The target is a bacterial DUF3253 domain-containing protein.

Target sequence: MTALKPTDAQLRDALLAKAAARRPGTTFCPSEVARDLAADWRPLMEPLRHAARELARDGRLRVTQKGGPLDAEVPWQGPIRLSLA

Starting nanobody (VHH), numbered sequentially along the chain: EVQLVESGGGLVQPGGSLRLSCAASGFSISNAFMSWVRQAPGKGLEWIGRISISGDLDYNPSLKSLVTISRDNSKNTLYLQMNSLRAEDTATYYCAKDRPTLRAGLFIFYMDYWGQGTTVTVSS

In silico complex, binder last:
Amino acid sequence: MTALKPTDAQLRDALLAKAAARRPGTTFCPSEVARDLAADWRPLMEPLRHAARELARDGRLRVTQKGGPLDAEVPWQGPIRLSLA
Amino acid sequence: EVQLVESGGGLVQPGGSLRLSCAASGFSISNAFMSWVRQAPGKGLEWIGRISISGDLDYNPSLKSLVTISRDNSKNTLYLQMNSLRAEDTATYYCAKDRPTLRAGLFIFYMDYWGQGTTVTVSS
């Protein structure tokens, strides 16, 4: 069976599962989840970043970049780190 | 330590309704996949449904019209609402904490922790 494209719900759950499994105080990059989901993972990056923003708006994830938290309502440019909120 | 305690079982007449509860401790249900499973006397296990970490619901198609899964994260409690109960719904009902694994882009679930079960008897 060929792999199906992950739904938005599956992307959100994959991010939350990764966050919940990590030791408190550690962070991960969305690409770690993308690689878990598919060998051809790069097309998943934009959908995963979108899902991460929605989860941050909902208070489920904390998003950081170089030295500090990012506001979910501003554009994110460059690599981000995620953790459980 | 992870603990799950089901309650709310009992005797109910055919056509009746019942809500089962699953009180969780040792983890936050808002960060877990959770399932309901039942076992009728002399039968194998039958999966009822699952709530995902994000709150998405997945049901056994044969039971979808009879059951509703919900949770109250502030009480760390999972619920199973059952309606229009029939004698064949007589069973021990268990909640379980699922462990997700991603394989080939799909979630595969293992039920790592189970409650002791609560018994529902549907009889006139």
């Amino acid at each position: 069976m060929t792999a199906l494209k992950p739904t938005d719900a599956q992307l959100r759950d994959a991010l939350l599962a990764k966050a919940a499994a990590r030791r408190p105080g550690t962070t991960f990059c969305p690409s770690e989840v993308a690689r878990d989901l598919a060998a051809d993972w790069r097309p998943l990056m934009e959908p995963l970043r979108h899902a991460a923003r929605e989860l941050a708006r909902d208070g489920r994830l904390r998003v950081t970049q170089k030295g500090g938290p990012l506001d979910a309502e501003v554009p994110w440019q460059g690599p981000i780190r995620l953790s459980l909120a | 330590e992870v603990q799950l305690v089901e309650s709310g079982g009992g005797l109910v007449q055919p056509g009746g309704s019942l809500r089962l509860s699953c009180a969780a401790s040792g983890f936050s249900i808002s960060n877990a996949f959770m399932s309901w499973v039942r076992q009728a006397p002399g039968k194998g296990l039958e999966w009822i449904g699952r709530i995902s970490i994000s709150g998405d619901l997945d049901y056994n198609p044969s039971l979808k019209s009879l059951v509703t899964i919900s949770r109250d994260n502030s009480k760390n409690t999972l619920y199973l609402q059952m309606n229009s109960l029939r004698a064949e719904d007589t069973a021990t009902y268990y909640c379980a904490k699922d462990r997700p694994t991603l394989r080939a882009g799909l979630f595969i679930f293992y039920m790592d922790y189970w409650g002791q079960g609560t018994t529902v008897t549907v009889s006139s």

All structures are computed, and every effect on binding is a prediction drawn from the modelled interface, not a measurement.

## Mutant 1: N31F

N31F, in the binder's CDR1, is predicted to bind more weakly than the starting design, which remains the running best. The asparagine forms a hydrogen bond with target R60, a bond that a phenylalanine side chain cannot make. Its loss is a plausible cause, although the mutant cannot be placed reliably on the target.

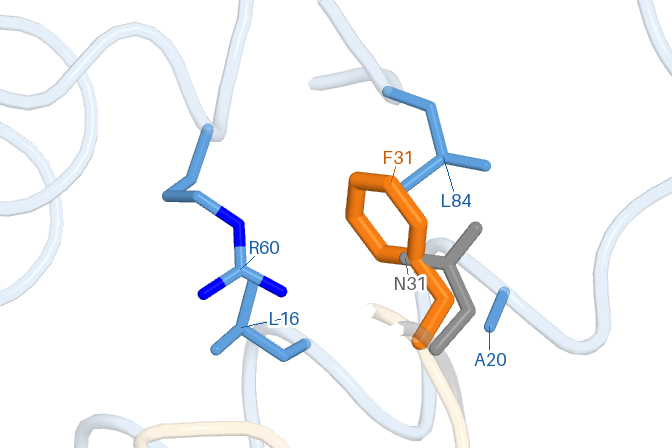
N31F beside target L16, A20, R60 and L84, with the old side chain in gray, the new one in orange and target residues in blue. Each close-up shows one of several predicted models, with close polar atoms joined by dashes; the discussion ignores those that don't recur across predictions.

## Mutant 2: S52D

With S52D in CDR2, predicted binding is much weaker. Binder S52 hydrogen-bonds to target D13, and no convincing complex emerges once it is replaced. Aspartate probably does harm twice over, removing a hydroxyl donor and setting one negative charge against another.

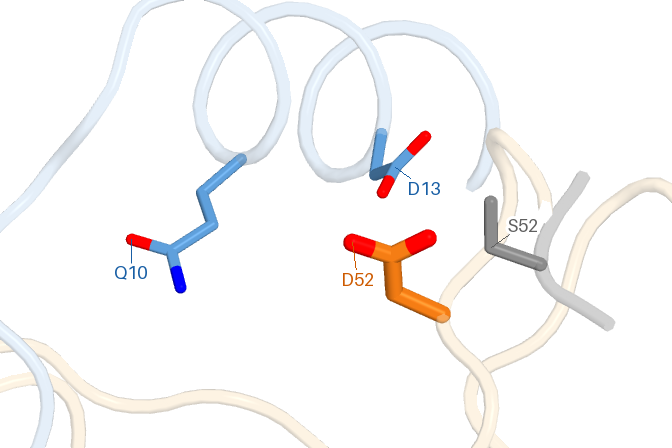
S52D with target Q10 and D13.

## Mutant 3: I53E/F107H

The double mutant I53E/F107H, spanning CDR2 and CDR3, is predicted to bind far more weakly. In the running best, binder I53 rests against target L16 and A17 and bonds to D13 through its backbone, while binder F107 covers target D13 and A14. Both edits bring more polar groups to a largely nonpolar helical surface, where burying them may be costly. The mutant's placement is uncertain, and neither edit can be blamed separately.

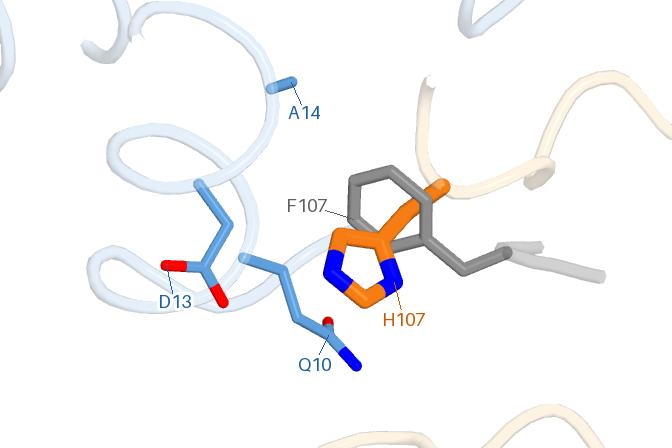
The F107H edit near target Q10, D13 and A14.

## Mutant 4: S30D

S30D in CDR1 leaves predicted binding about the same, and the running best keeps its serine. Both residues hydrogen-bond to target R60 through the backbone, an interaction that can survive a change of side chain. The new carboxylate forms no salt bridge with the arginine.

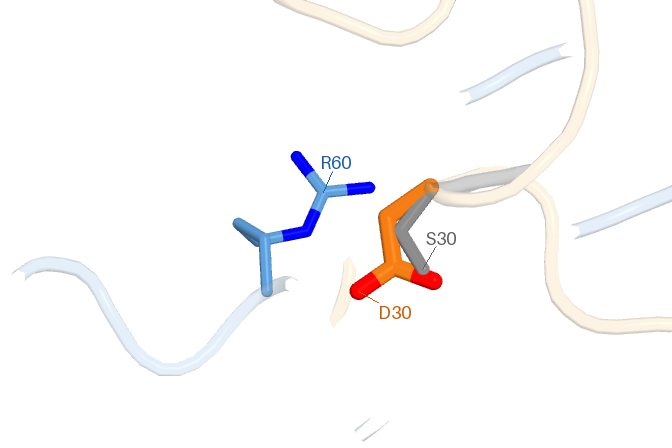
S30D next to target R60.

## Mutant 5: L102I

The CDR3 mutant L102I is predicted to bind more tightly and becomes the running best. Leucine lies against target D36 and L37; isoleucine keeps both contacts and also reaches target A14. The two side chains are the same size, so the benefit probably comes from shape, with a branch nearer the backbone fitting better between these helical residues.

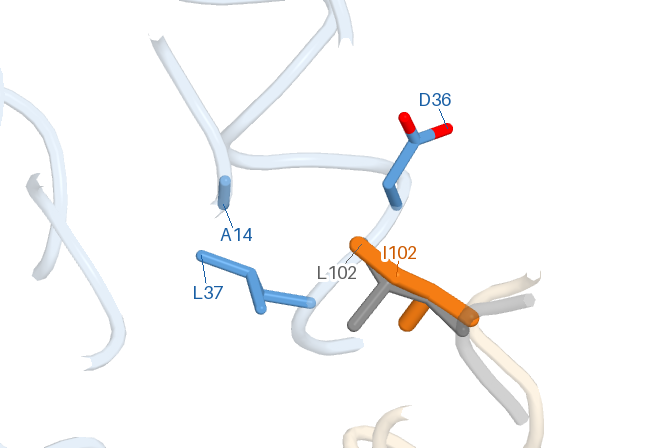
L102I among target A14, D36 and L37.

## Mutant 6: S54L

Predicted binding is far weaker with S54L in CDR2, and the edit is dropped. Binder S54 holds target D13 with hydrogen bonds from both its backbone and its hydroxyl. Leucine gives up the hydroxyl and needs more room, but without a dependable model of the complex it is unclear which change matters.

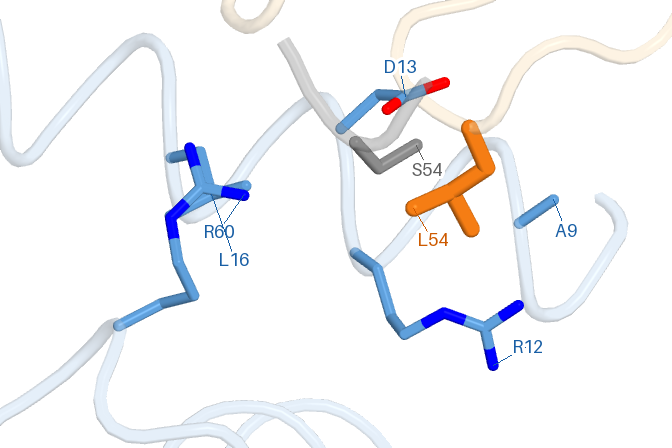
S54L with target A9, R12, D13, L16 and R60.

## Mutant 7: I53L

I53L in CDR2 makes predicted binding stronger and joins L102I in the running best. Leucine preserves the backbone hydrogen bond to target D13 and the contact with L16. It loses the contact with target A17 but gains a backbone hydrogen bond to R60, in a target loop. Moving the branch away from the main chain may let this part of CDR2 settle where it can engage both polar partners.

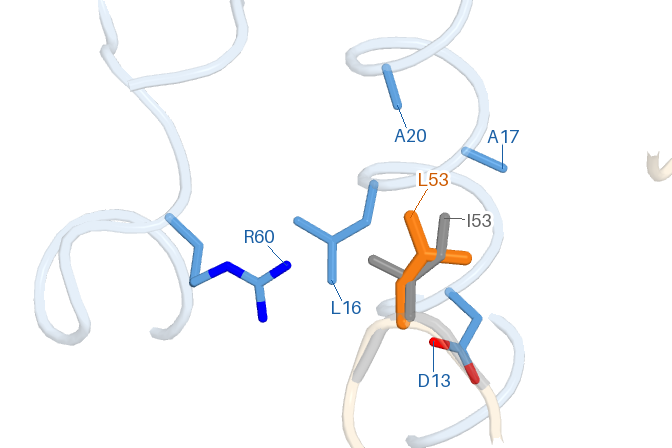
I53L with target D13, L16, A17, A20 and R60.

## Mutant 8: R99F

R99F, in CDR3, is predicted to bind much more weakly, so the arginine stays. Binder R99 has no consistent contact with the target, and the mutant yields no trustworthy complex, which leaves the result unexplained by contacts. An indirect role, such as supporting the shape of CDR3, is possible.

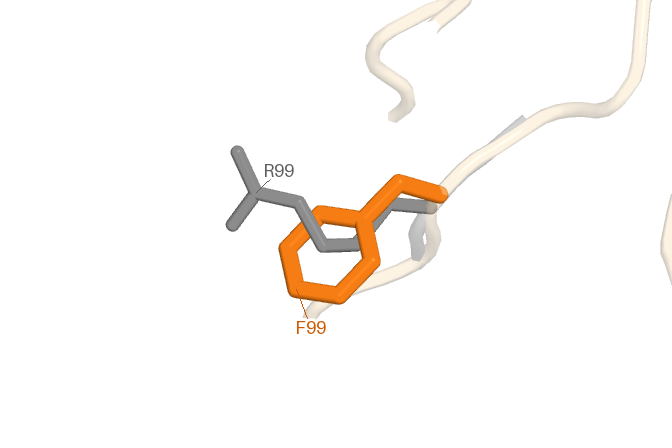
R99F, with no target residue near enough to be drawn.

## Mutant 9: L53Y

When CDR2 carries L53Y, predicted binding is much weaker, and leucine is retained. Binder L53 sits against target L16 while its backbone bonds to D13 and R60. The tyrosine mutant has no well-defined binding arrangement. Its long, rigid ring may be too large for a site where the backbone must stay close to the target.

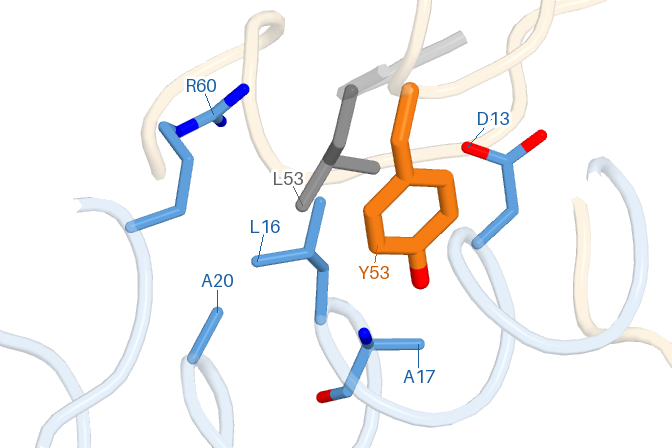
L53Y near target D13, L16, A17, A20 and R60.

## Mutant 10: S54Y

The CDR2 edit S54Y greatly weakens predicted binding and is not kept. Serine's short side chain allows its hydroxyl and backbone to meet target D13 together. Tyrosine also has a hydroxyl, but carries it at the far end of a bulky ring. A poor fit is a reasonable inference, though the new contacts cannot be modelled with confidence.

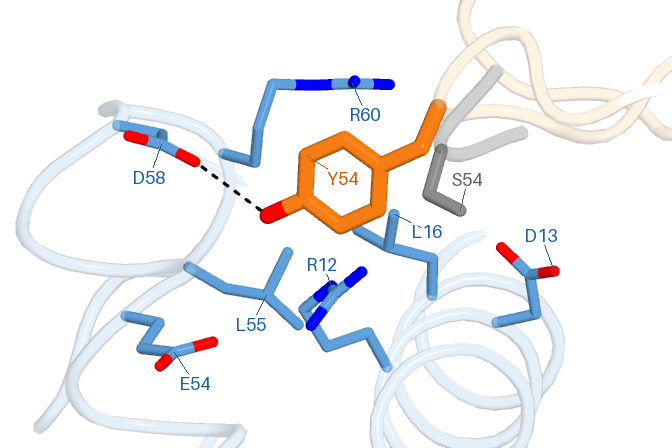
S54Y with target residues including R12, D13, L16, L55 and R60.

## Mutant 11: D56T

With D56T in CDR2, the binder is predicted to bind more tightly, and the edit enters the running best. Binder D56 places a negative charge close to target D13, whereas the neutral threonine only grazes target A9 and D13. Since so little new contact forms, the gain most likely comes from relief of charge repulsion.

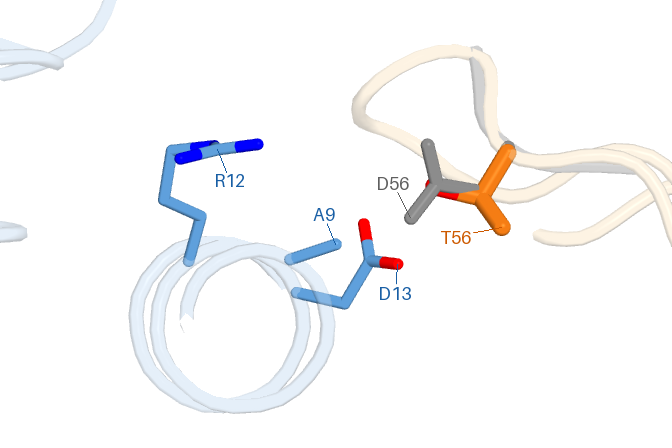
D56T beside target A9, R12 and D13.

## Mutant 12: S54I

Predicted binding is essentially unchanged by S54I, so serine remains in the running best. Isoleucine loses the side-chain hydrogen bond to target D13, keeps the backbone bond, and nestles against target A9, R12 and D13. The added packing may compensate for the missing hydroxyl, which is evidently not indispensable. The contrast with leucine could reflect branching, but this mutant also carries D56T, so the comparison is imperfect.

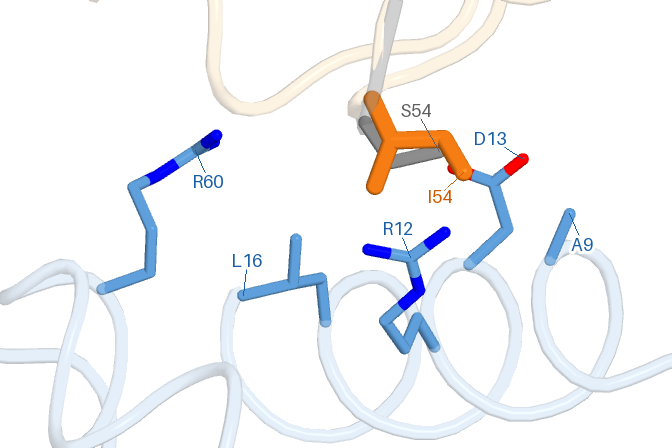
S54I with target A9, R12, D13, L16 and R60.

## Mutant 13: G105I/L106I

The CDR3 pair G105I/L106I is predicted to bind far more weakly and is set aside. Before the edits, binder G105 brushes target L37 and binder L106 brushes target T2. Afterwards the binder shifts: I105 presses on target D13 and A14, I106 has no lasting partner, and F107 loses its own contacts with D13 and A14. The new side chain at 105 appears to displace the aromatic ring, although the effects of the two edits cannot be separated.

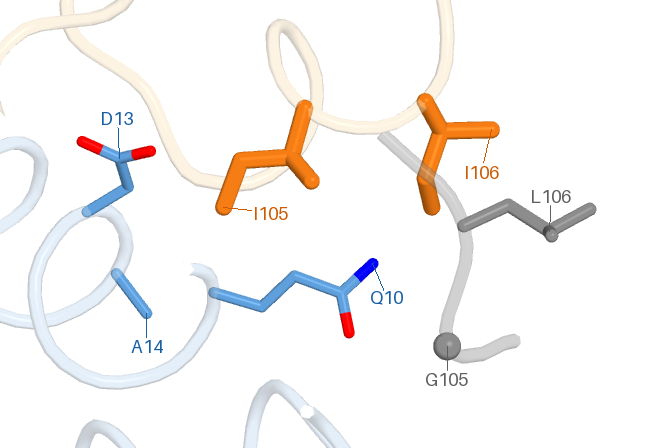
G105I/L106I with target Q10, D13 and A14, the old binder superimposed on the new pose.

## Mutant 14: S30D/L106G

Combining a CDR1 and a CDR3 edit, S30D/L106G gives stronger predicted binding, and both are carried forward. Binder D30 keeps the backbone hydrogen bond to target R60 and now also leans against that residue. At binder position 106, a faint contact with target T2 gives way to an equally faint one with Q10. Binder I102 also picks up its contact with target A14 again, one that seems to vary between models.

S30D alone is neutral in an earlier background, which hints that glycine helps CDR3 settle. With L106G untested alone, however, the credit belongs to the pair.

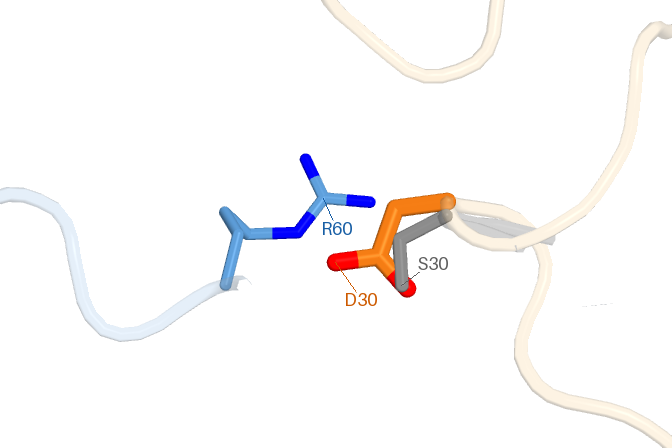
The S30D edit beside target R60.

## Mutant 15: S52Y/F107K

For S52Y/F107K, in CDR2 and CDR3, predicted binding is far weaker, and neither edit is kept. The pair removes both the small hydroxyl side chain that bonds to target D13 and the ring that covers D13 and A14. Lysine could in principle pair with the aspartate, but no reliable complex supports that idea. Crowding at binder position 52, lost packing at 107, or both may be responsible.

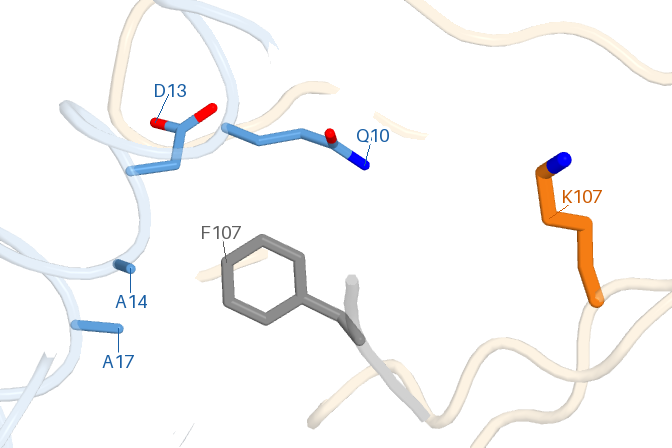
F107K with target Q10, D13, A14 and A17, the mutant superimposed on the earlier design's pose.

## Mutant 16: N31D

N31D in CDR1 is predicted to bind much more weakly, leaving the running best as it is. Binder N31 hydrogen-bonds to target R60 and, in this background, also lies against L84 on a target strand. Aspartate makes a salt bridge with R60 but loses the L84 contact. A salt bridge need not be a net gain: stripping water from a carboxylate near a nonpolar residue may cost more than the pairing returns, particularly with the binder's acidic D30 next door.

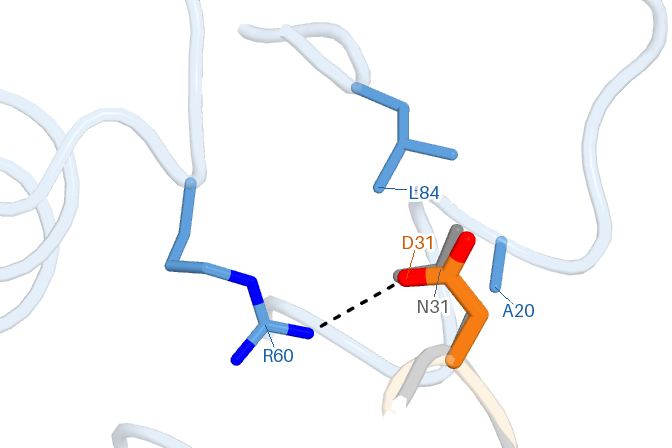
N31D with target A20, R60 and L84.

## Mutant 17: S54M

S54M in CDR2 weakens predicted binding, and serine is kept. Methionine retains the backbone hydrogen bond to target D13 and stretches across target R12, D13, L16 and L55. However, the hydroxyl bond to D13 disappears, as does the backbone bond from neighboring binder L53 to target R60. The wider nonpolar contact apparently fails to repay this disturbance of the polar network.

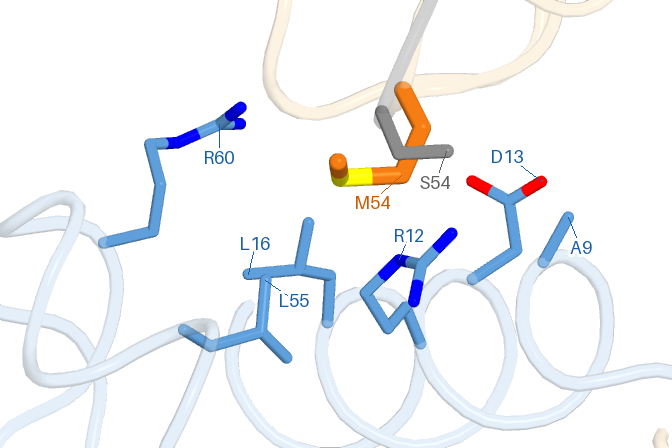
S54M among target A9, R12, D13, L16, L55 and R60.

## Mutant 18: S52F

The CDR2 mutant S52F is predicted to bind far more weakly and is not adopted. Phenylalanine lies against target D13 but cannot supply serine's hydrogen bond. Meanwhile binder F33 exchanges its contact with target D13 for one with A17. The ring thus seems both to deprive the aspartate of a partner and to disturb nearby packing, consistent with a need for a small donor at this position.

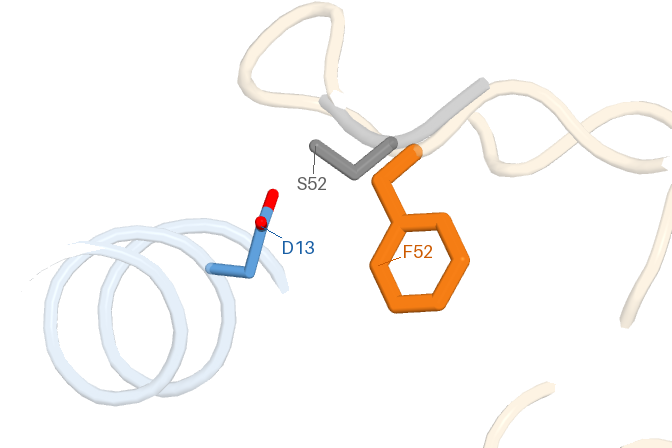
S52F next to target D13.

## The overall best design

The best design is mutant 14, which carries S30D/I53L/D56T/L102I/L106G relative to the start. Its predicted binding is much stronger than that of the starting nanobody, and its interface is modelled with moderate confidence.

Final sequence: EVQLVESGGGLVQPGGSLRLSCAASGFSIDNAFMSWVRQAPGKGLEWIGRISLSGTLDYNPSLKSLVTISRDNSKNTLYLQMNSLRAEDTATYYCAKDRPTIRAGGFIFYMDYWGQGTTVTVSS

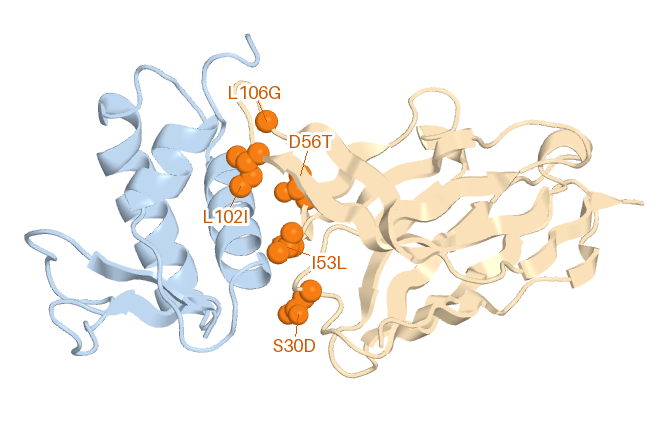
The whole final complex, with the target in pale blue, the binder in pale orange and the side chains that differ from the start as orange spheres.

## What the target wants from a binder

The predictions favor an interface organized around target D13 and R60. D13 takes hydrogen bonds from binder S52 and S54 and from the backbone at 53 and 54, while binder F33 and F107 lie against it. R60 is held by the binder's N31 side chain and its backbone at 30 and 53. Serine is preferred at 52, and neutral asparagine at 31 fares better than an acid or an aromatic ring. Position 30 accepts serine or aspartate. Position 54 accepts serine or isoleucine, while methionine and especially leucine and tyrosine are disfavored.

Against the target's helices, the models favor medium-sized aliphatic side chains of a particular shape: leucine at binder 53 for target L16, and isoleucine at binder 102 for target A14, D36 and L37. The preferred CDR3 also keeps R99 and F107 and has glycine at 105 and 106, although the evidence for positions 105 to 107 comes only from paired edits.

The predictions argue against acidic side chains near target D13, as at binder 52 and 56, where serine and threonine respectively do better. They also argue against aromatic rings at binder 52 to 54, and against extra packing or charge pairing that comes at the expense of existing contacts.